A binder at this site has to cover an exposed phenylalanine and nearby aliphatic side chains while satisfying the polar groups around them, since burying such groups without a partner is costly. The target is a polyhydroxyalkanoic acid system protein from an unclassified Variovorax, and the binder is a nanobody. Every structure here is predicted, and every effect comes from a computed assessment of the interface, not an experiment.

Target sequence: MPAREIKEIDASKSKVAACLAGKLKETSYEVTTREDSVTLRSGAITLRVFDLEESTHGTLVTVYVASAFHITQSKNMLDECQAQLEGGK

Starting nanobody: QVQLVESGGGLVQAGDSLTLSCAASGRTSSITKMGWFRQHPGKEREFVASINSSSGSTYYADSVKGRFTISRDDVKNMVYLQMNSLKPEDTAVYYCAAEVIRGPYYGQELVIYWGQGTQVTVSS

The two are predicted to dock like this:
Amino acid sequence: MPAREIKEIDASKSKVAACLAGKLKETSYEVTTREDSVTLRSGAITLRVFDLEESTHGTLVTVYVASAFHITQSKNMLDECQAQLEGGK
Amino acid sequence: QVQLVESGGGLVQAGDSLTLSCAASGRTSSITKMGWFRQHPGKEREFVASINSSSGSTYYADSVKGRFTISRDDVKNMVYLQMNSLKPEDTAVYYCAAEVIRGPYYGQELVIYWGQGTQVTVSS
């Protein structure tokens, strides 16, 4: 799968993961949080993956999605988490 | 297999409203999402709106929020896109799409079905 979005968020991996997982848990799908990823699944199908890598300016997040239906919502979740973690909103 | 047929496109003026319809037929019970994408000349298809088949939850691209409304009729397997306050920037081919997840746990697959598209042209 090609990456659909790459964004750097000025916050630790654990804080970024917690923000993303919290938003994904509002869905009816299964959420799995690892040290370097947050994953949304429906059964055996991985719908969204947020890969997390420590960077000089915080956390580099790379997004993979299983279908076109998940692109816009995933990008908006990253923007929301960036705003919350960087600006206190 | 799922077949999707769009209708309702046309030529309108800025500020007008238009309703697009999408009829789904075939093995529709496995559809997890339905929605609309659009393709501007020379550009990639972009997401417009979606509706979750089981929960009815909707999602919209920022560029159409407040102007477009997606809805469905589960009995008829129809999905609608009400487009209000149309702008020249909304000019595109609009595609209905359906996401299907099917098969046993160890053999599940995800497939997207697309309609043929319907042209919407908004003149200033």

Numbering is sequential along each chain, not by an antibody scheme. At the start, the binder's three CDR loops and framework Phe37 surround target Phe69, while CDR3 also reaches target Gly43, Ala44 and Ile45. Each candidate is made from, and compared with, the working design, meaning the best so far.

What does p.Tyr59Arg do in CDR2, where the tyrosine lies against target Thr72 and Gln73 and hydrogen-bonds to Asn76?

Result: Predicted binding is weaker, and the starting design stays. The candidate has no reliable placement on the target, so its contacts are unknown. A flexible, charged chain may be a poor substitute for a broad ring.

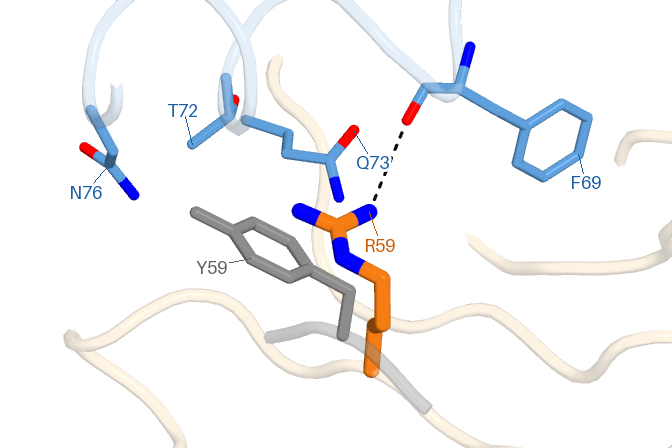
The p.Tyr59Arg site, with the old side chain in gray, the new one in orange, and target Thr72, Gln73 and Asn76 in blue. Here and below, any dashes link polar atoms that lie close in one sampled model; the text follows the consensus of the predictions, so the two can differ.

Binder Lys33 in CDR1 and Glu99 in CDR3 both touch target Phe69, and the glutamate hydrogen-bonds to target Ser67 and His70. What follows from p.Lys33Arg with p.Glu99Arg?

Result: The pair is predicted to destabilize the complex greatly and is dropped. No dependable binding arrangement emerges. Replacing an acceptor of hydrogen bonds with a long, positive donor is a plausible cause, though the mutations are not separated.

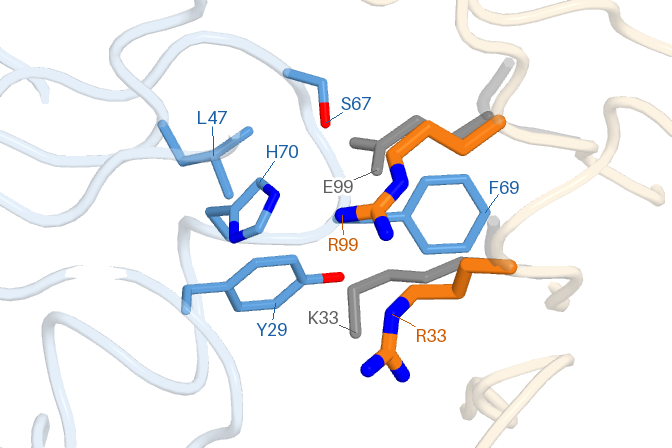
Mutations p.Lys33Arg and p.Glu99Arg, overlaid on the working design's pose near target Ser67, Phe69 and His70.

Met34 in CDR1 only grazes target Phe69. How does p.Met34Phe fare?

Result: The modelled interaction gets stronger, and Phe34 enters the working design. It too hardly meets Phe69, but binder Asn52 gains a hydrogen bond to target Tyr29. The benefit is probably indirect, with the ring perhaps adjusting how the loops sit.

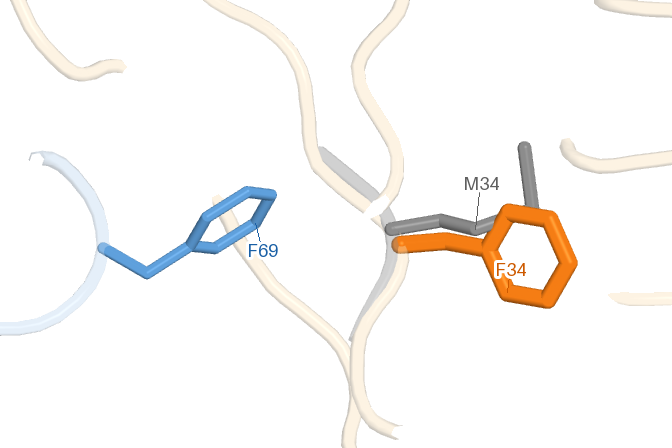
Mutation p.Met34Phe beside target Phe69.

What about p.Thr28Leu with p.Lys33Tyr in CDR1, where the threonine has no lasting target contact and the lysine rests on target Phe69?

Result: Predicted binding is much stronger, and both mutations are carried forward. Tyr33 lies against target Tyr29, Phe69, His70 and Gln73 and hydrogen-bonds to Arg48. Binder Thr32 now touches target Tyr29 and bonds to it through its own backbone, and binder Asn52 bonds to the backbone of target Thr27, although binder Tyr59 loses its bond to target Asn76. A ring with a polar tip seems well suited to this mixed aromatic and polar patch. Leu28 still makes no steady contact, so Tyr33 is the likelier contributor, but neither is tested alone.

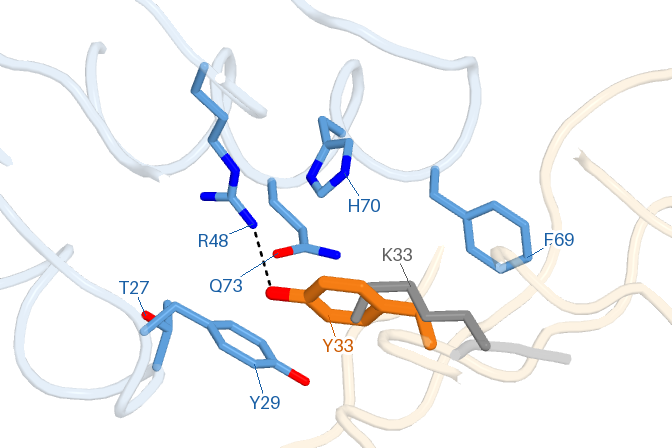
Mutation p.Lys33Tyr among target Tyr29, Arg48, Phe69, His70 and Gln73.

Ser53 in CDR2 just brushes target Tyr29. What is the effect of p.Ser53Val?

Result: The predicted effect is strongly negative, so serine stays. Valine finds no steady partner, and binder Thr32 and Tyr33 lose their hold on target Tyr29, although Tyr33 gains a hydrogen bond to target Gln73. A branched side chain may disturb the loops around Tyr29.

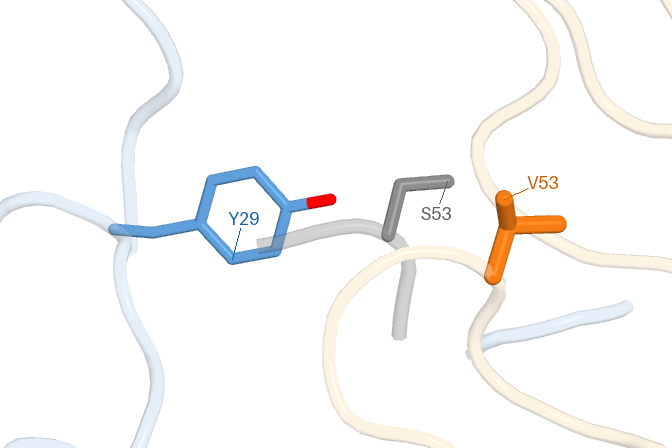
Mutation p.Ser53Val near target Tyr29.

Its neighbor in CDR2, Ser54, sits against target Tyr29. What happens with p.Ser54Gly?

Result: This candidate is a far poorer predicted binder and is set aside. Gly54 loses the contact, and binder Tyr33 also leaves Tyr29. The hydrogen bonds from binder Thr32 to target Tyr29 and binder Asn52 to target Thr27 disappear. Glycine probably loosens the loop as well as removing a small packing surface.

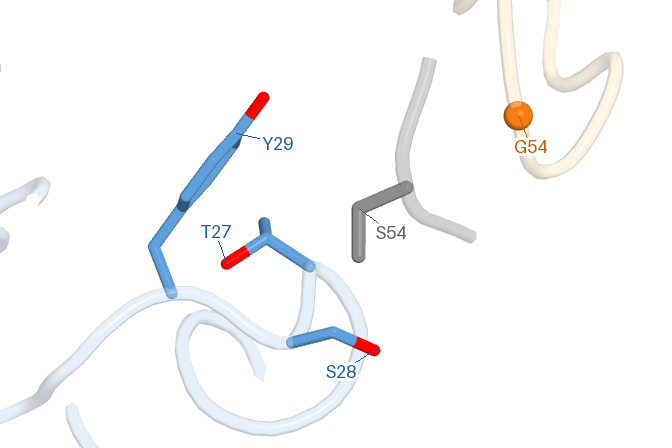
Mutation p.Ser54Gly with target Thr27, Ser28 and Tyr29.

In CDR2, Ser55 skims target Glu26, Thr27 and Ser28, while Tyr59 now rests on target Gln73. How do p.Ser55Gly and p.Tyr59Gln do together?

Result: The modelled interaction gets much weaker, and neither is kept. Gln59 touches target Thr72 and Gln73, but Gly55 has no lasting contact, and binder Thr32 and Tyr33 come away from target Tyr29. Added loop flexibility, the missing ring or both could be responsible.

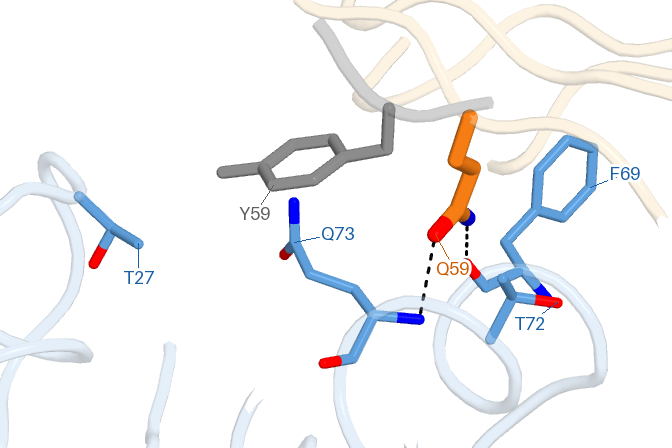
Mutation p.Tyr59Gln beside target Thr72 and Gln73.

In CDR3, Tyr105 covers target Gly43 and Ala44, and Leu110 meets target Ile45. What comes of p.Tyr105Arg with p.Leu110Tyr?

Result: Predicted binding is far weaker, and the working design stands. The candidate cannot be placed with confidence, so contacts offer no explanation. This largely nonpolar stretch may suit neither a new charge nor extra bulk.

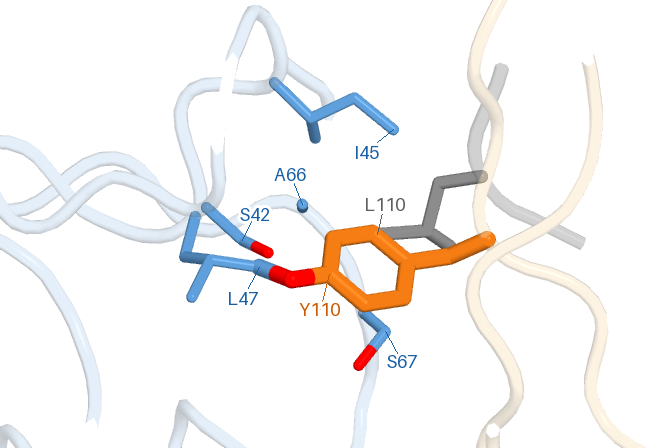
Mutation p.Leu110Tyr near target Ile45, Leu47 and Ala66.

How does p.Tyr59His, which puts a smaller ring in place of the CDR2 tyrosine touching target Gln73, affect the complex?

Result: It is predicted to destabilize the complex severely, and tyrosine stays. His59 keeps the Gln73 contact and adds a hydrogen bond to it. However, binder Tyr33 leaves target Tyr29, and the bonds from binder Thr32 to Tyr29 and binder Asn52 to target Thr27 are lost. The larger tyrosine may help position the whole binder, which a local hydrogen bond does not make up for.

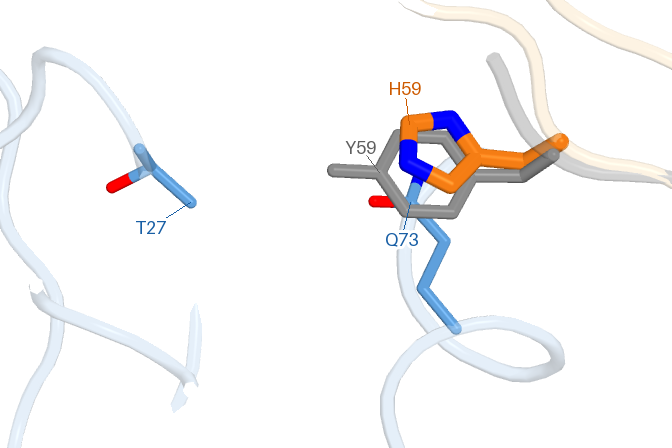
Mutation p.Tyr59His with target Thr27 and Gln73.

Binder Tyr33 touches target Tyr29, Phe69, His70 and Gln73 and bonds to Arg48, while binder Ser53 lightly meets Tyr29. What do p.Tyr33Phe and p.Ser53Thr do?

Result: The predicted effect is large and negative, and both are discarded. Phe33 retains Phe69, His70 and Gln73 but loses Tyr29 and Arg48, and Thr53 has no steady contact. Binder Thr32 and Asn52 lose their hydrogen bonds to the target, and binder Asp62 comes near the like-charged target Asp79. The missing hydroxyl may matter, but threonine is branched like the earlier valine, so either mutation could account for the decline.

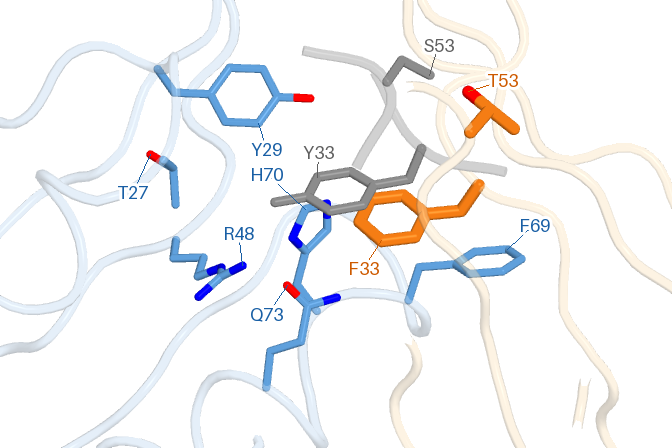
Mutations p.Tyr33Phe and p.Ser53Thr with target Tyr29, Arg48 and Phe69.

Thr32 in CDR1 touches target Tyr29 and bonds to it through the binder backbone. Gln108 in CDR3 touches target Ala44 and Ile45 and bonds to the Ala44 backbone. What changes with p.Thr32Leu and p.Gln108Asn?

Result: Predicted binding is about the same, and the pair is not adopted. Leu32 preserves the backbone bond, which needs no particular side chain, and also reaches target Ser42 and Leu47. The shorter Asn108 loses its bond and scarcely reaches Ile45, while binder Leu110 picks up target Leu47 and Ala66. Gains and losses may cancel.

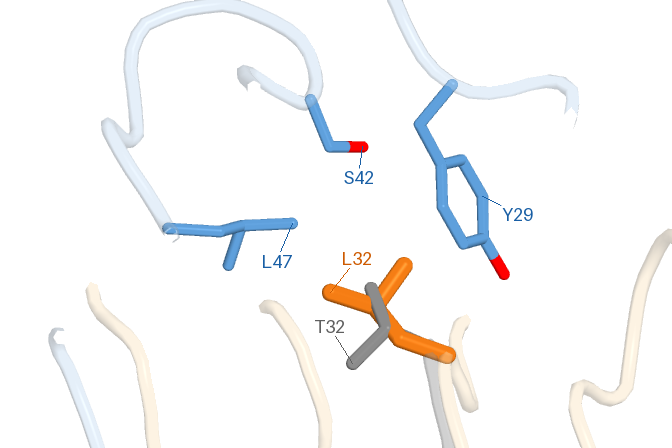
Mutation p.Thr32Leu among target Tyr29, Ser42 and Leu47.

Ala97, at the base of CDR3, lies against target Phe69. How does p.Ala97Trp turn out?

Result: The candidate is a much poorer predicted binder, with no trustworthy pose, and alanine stays. Tryptophan probably fills space that Phe69 needs.

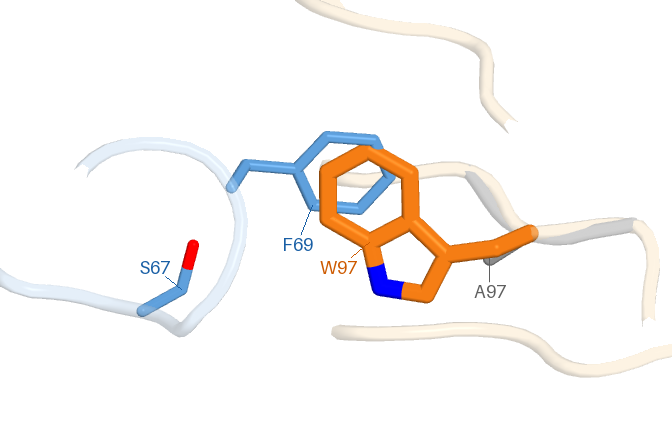
Mutation p.Ala97Trp, overlaid on the working design's pose beside target Ser67 and Phe69.

In CDR2, Asn52 hydrogen-bonds to target Tyr29 and the Thr27 backbone, and Ser55 skims target Glu26 through Ser28. What is the outcome of p.Asn52Ser with p.Ser55Gly?

Result: The modelled interaction gets far weaker, so neither is retained. Ser52 merely brushes target Tyr29, without the asparagine's bonds, and Gly55 grazes target Ser28. Binder Ser54 also leaves Tyr29, and CDR3 loses packing against target His70 and Ala44. Serine may be too short to bridge Thr27 and Tyr29, though the glycine could contribute too.

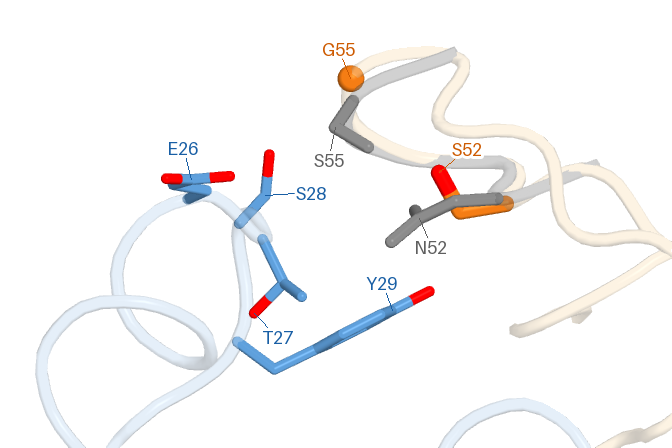
Mutations p.Asn52Ser and p.Ser55Gly along target Glu26, Thr27, Ser28 and Tyr29.

What happens when p.Gly35Phe, at a CDR1 position just within reach of target Phe69, joins p.Tyr59Leu, at the binder tyrosine resting on target Gln73?

Result: The pair is predicted to destabilize the complex sharply and is dropped. The pose is too uncertain to read. Phe35 may crowd target Phe69, but the other replacements of Tyr59 also fare poorly, so the cause remains open.

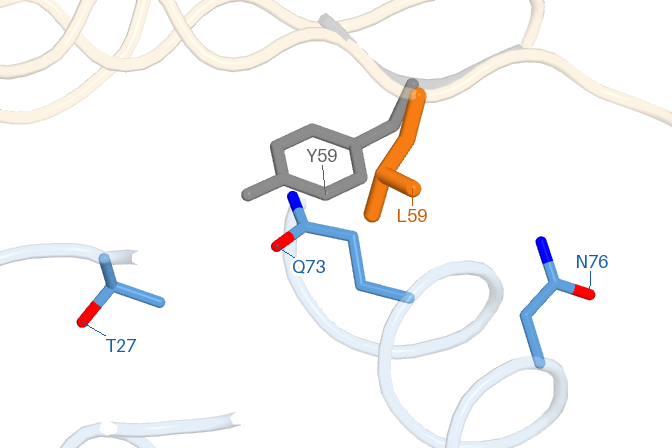
Mutation p.Tyr59Leu, overlaid on the working design's pose near target Gln73 and Asn76.

In CDR3, Glu99 bonds to target Ser67 and His70 and touches Phe69, while Tyr105 covers target Gly43 and Ala44. How do p.Glu99Lys and p.Tyr105Arg fare?

Result: Predicted binding is much weaker, no reliable pose appears, and the working design is unchanged. Like arginine, lysine cannot accept hydrogen bonds as glutamate does. This suggests that position 99 disfavors a positive side chain, although neither it nor position 105 is changed alone.

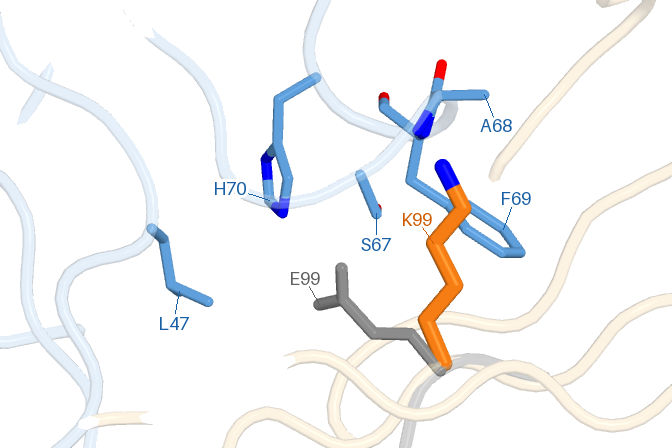
Mutation p.Glu99Lys, overlaid on the working design's pose with target Ser67, Phe69 and His70.

Leu110 in CDR3 leans on target Ile45. What does p.Leu110Pro do?

Result: The predicted effect is strongly negative, and leucine stays. Pro110 touches target Ala66 instead. Binder Gln108 loses its bond to target Ala44, binder Ile101 leaves target Ser42, and binder Tyr33 loses its bond to target Arg48. Proline restricts the backbone and may reshape CDR3.

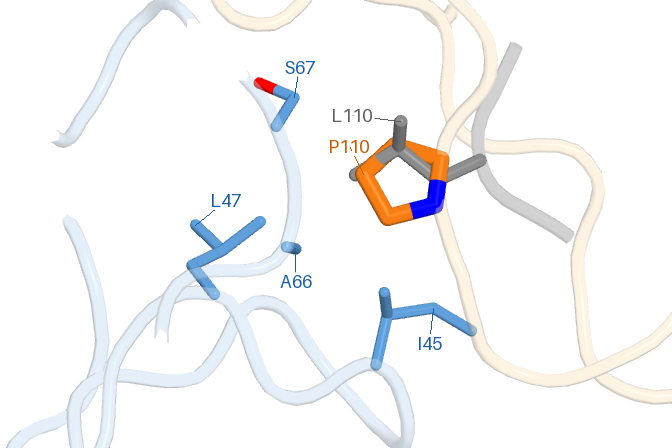
Mutation p.Leu110Pro among target Ile45, Leu47, Ala66 and Ser67.

The best design overall carries p.Thr28Leu, p.Lys33Tyr and p.Met34Phe. It is a far better predicted binder than the start, and its interface is modelled with moderate confidence.

Final nanobody: QVQLVESGGGLVQAGDSLTLSCAASGRLSSITYFGWFRQHPGKEREFVASINSSSGSTYYADSVKGRFTISRDDVKNMVYLQMNSLKPEDTAVYYCAAEVIRGPYYGQELVIYWGQGTQVTVSS

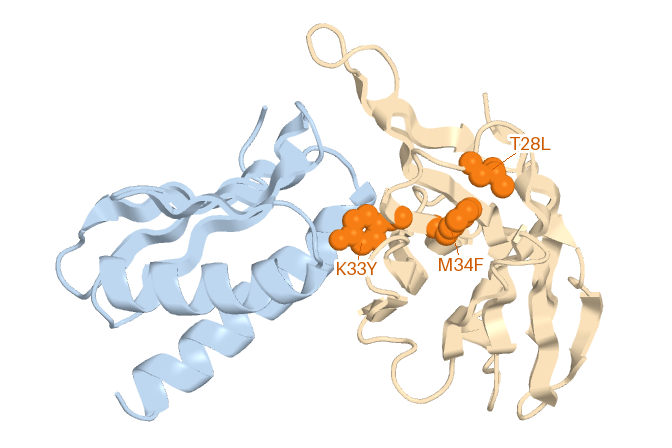
The whole final complex, with the target in pale blue, the binder in pale orange and the side chains that differ from the start as orange spheres.

What does this target want from a binder?

The predictions favor enclosing target Phe69 while also holding target Tyr29. A tyrosine at binder position 33 touches both and bonds to target Arg48, and phenylalanine at 34 appears to help indirectly. Binder Phe37, Ser50, Ala97 and Ile112 line the space around Phe69, with a small side chain favored at 97 and the acidic Glu99 pairing with target Ser67 and His70.

Around target Tyr29, the favored arrangement uses the binder backbone at 32, an amide at 52 and serines at 53 and 54. Tyrosine is preferred at 59, against target Gln73. In CDR3, Ile101, Tyr105, Gln108 and Leu110 cover target Ser42 through Ile45, mainly by packing.

The predictions argue against bulk at binder position 97, branching at 53, glycine at 54, proline at 110 and replacing Tyr59. Evidence from paired mutations alone also cautions against positive charge at 99 or 105, bulk at 35 or 110, and glycine at 55. A new local contact is best judged by whether the network around target Tyr29 survives it.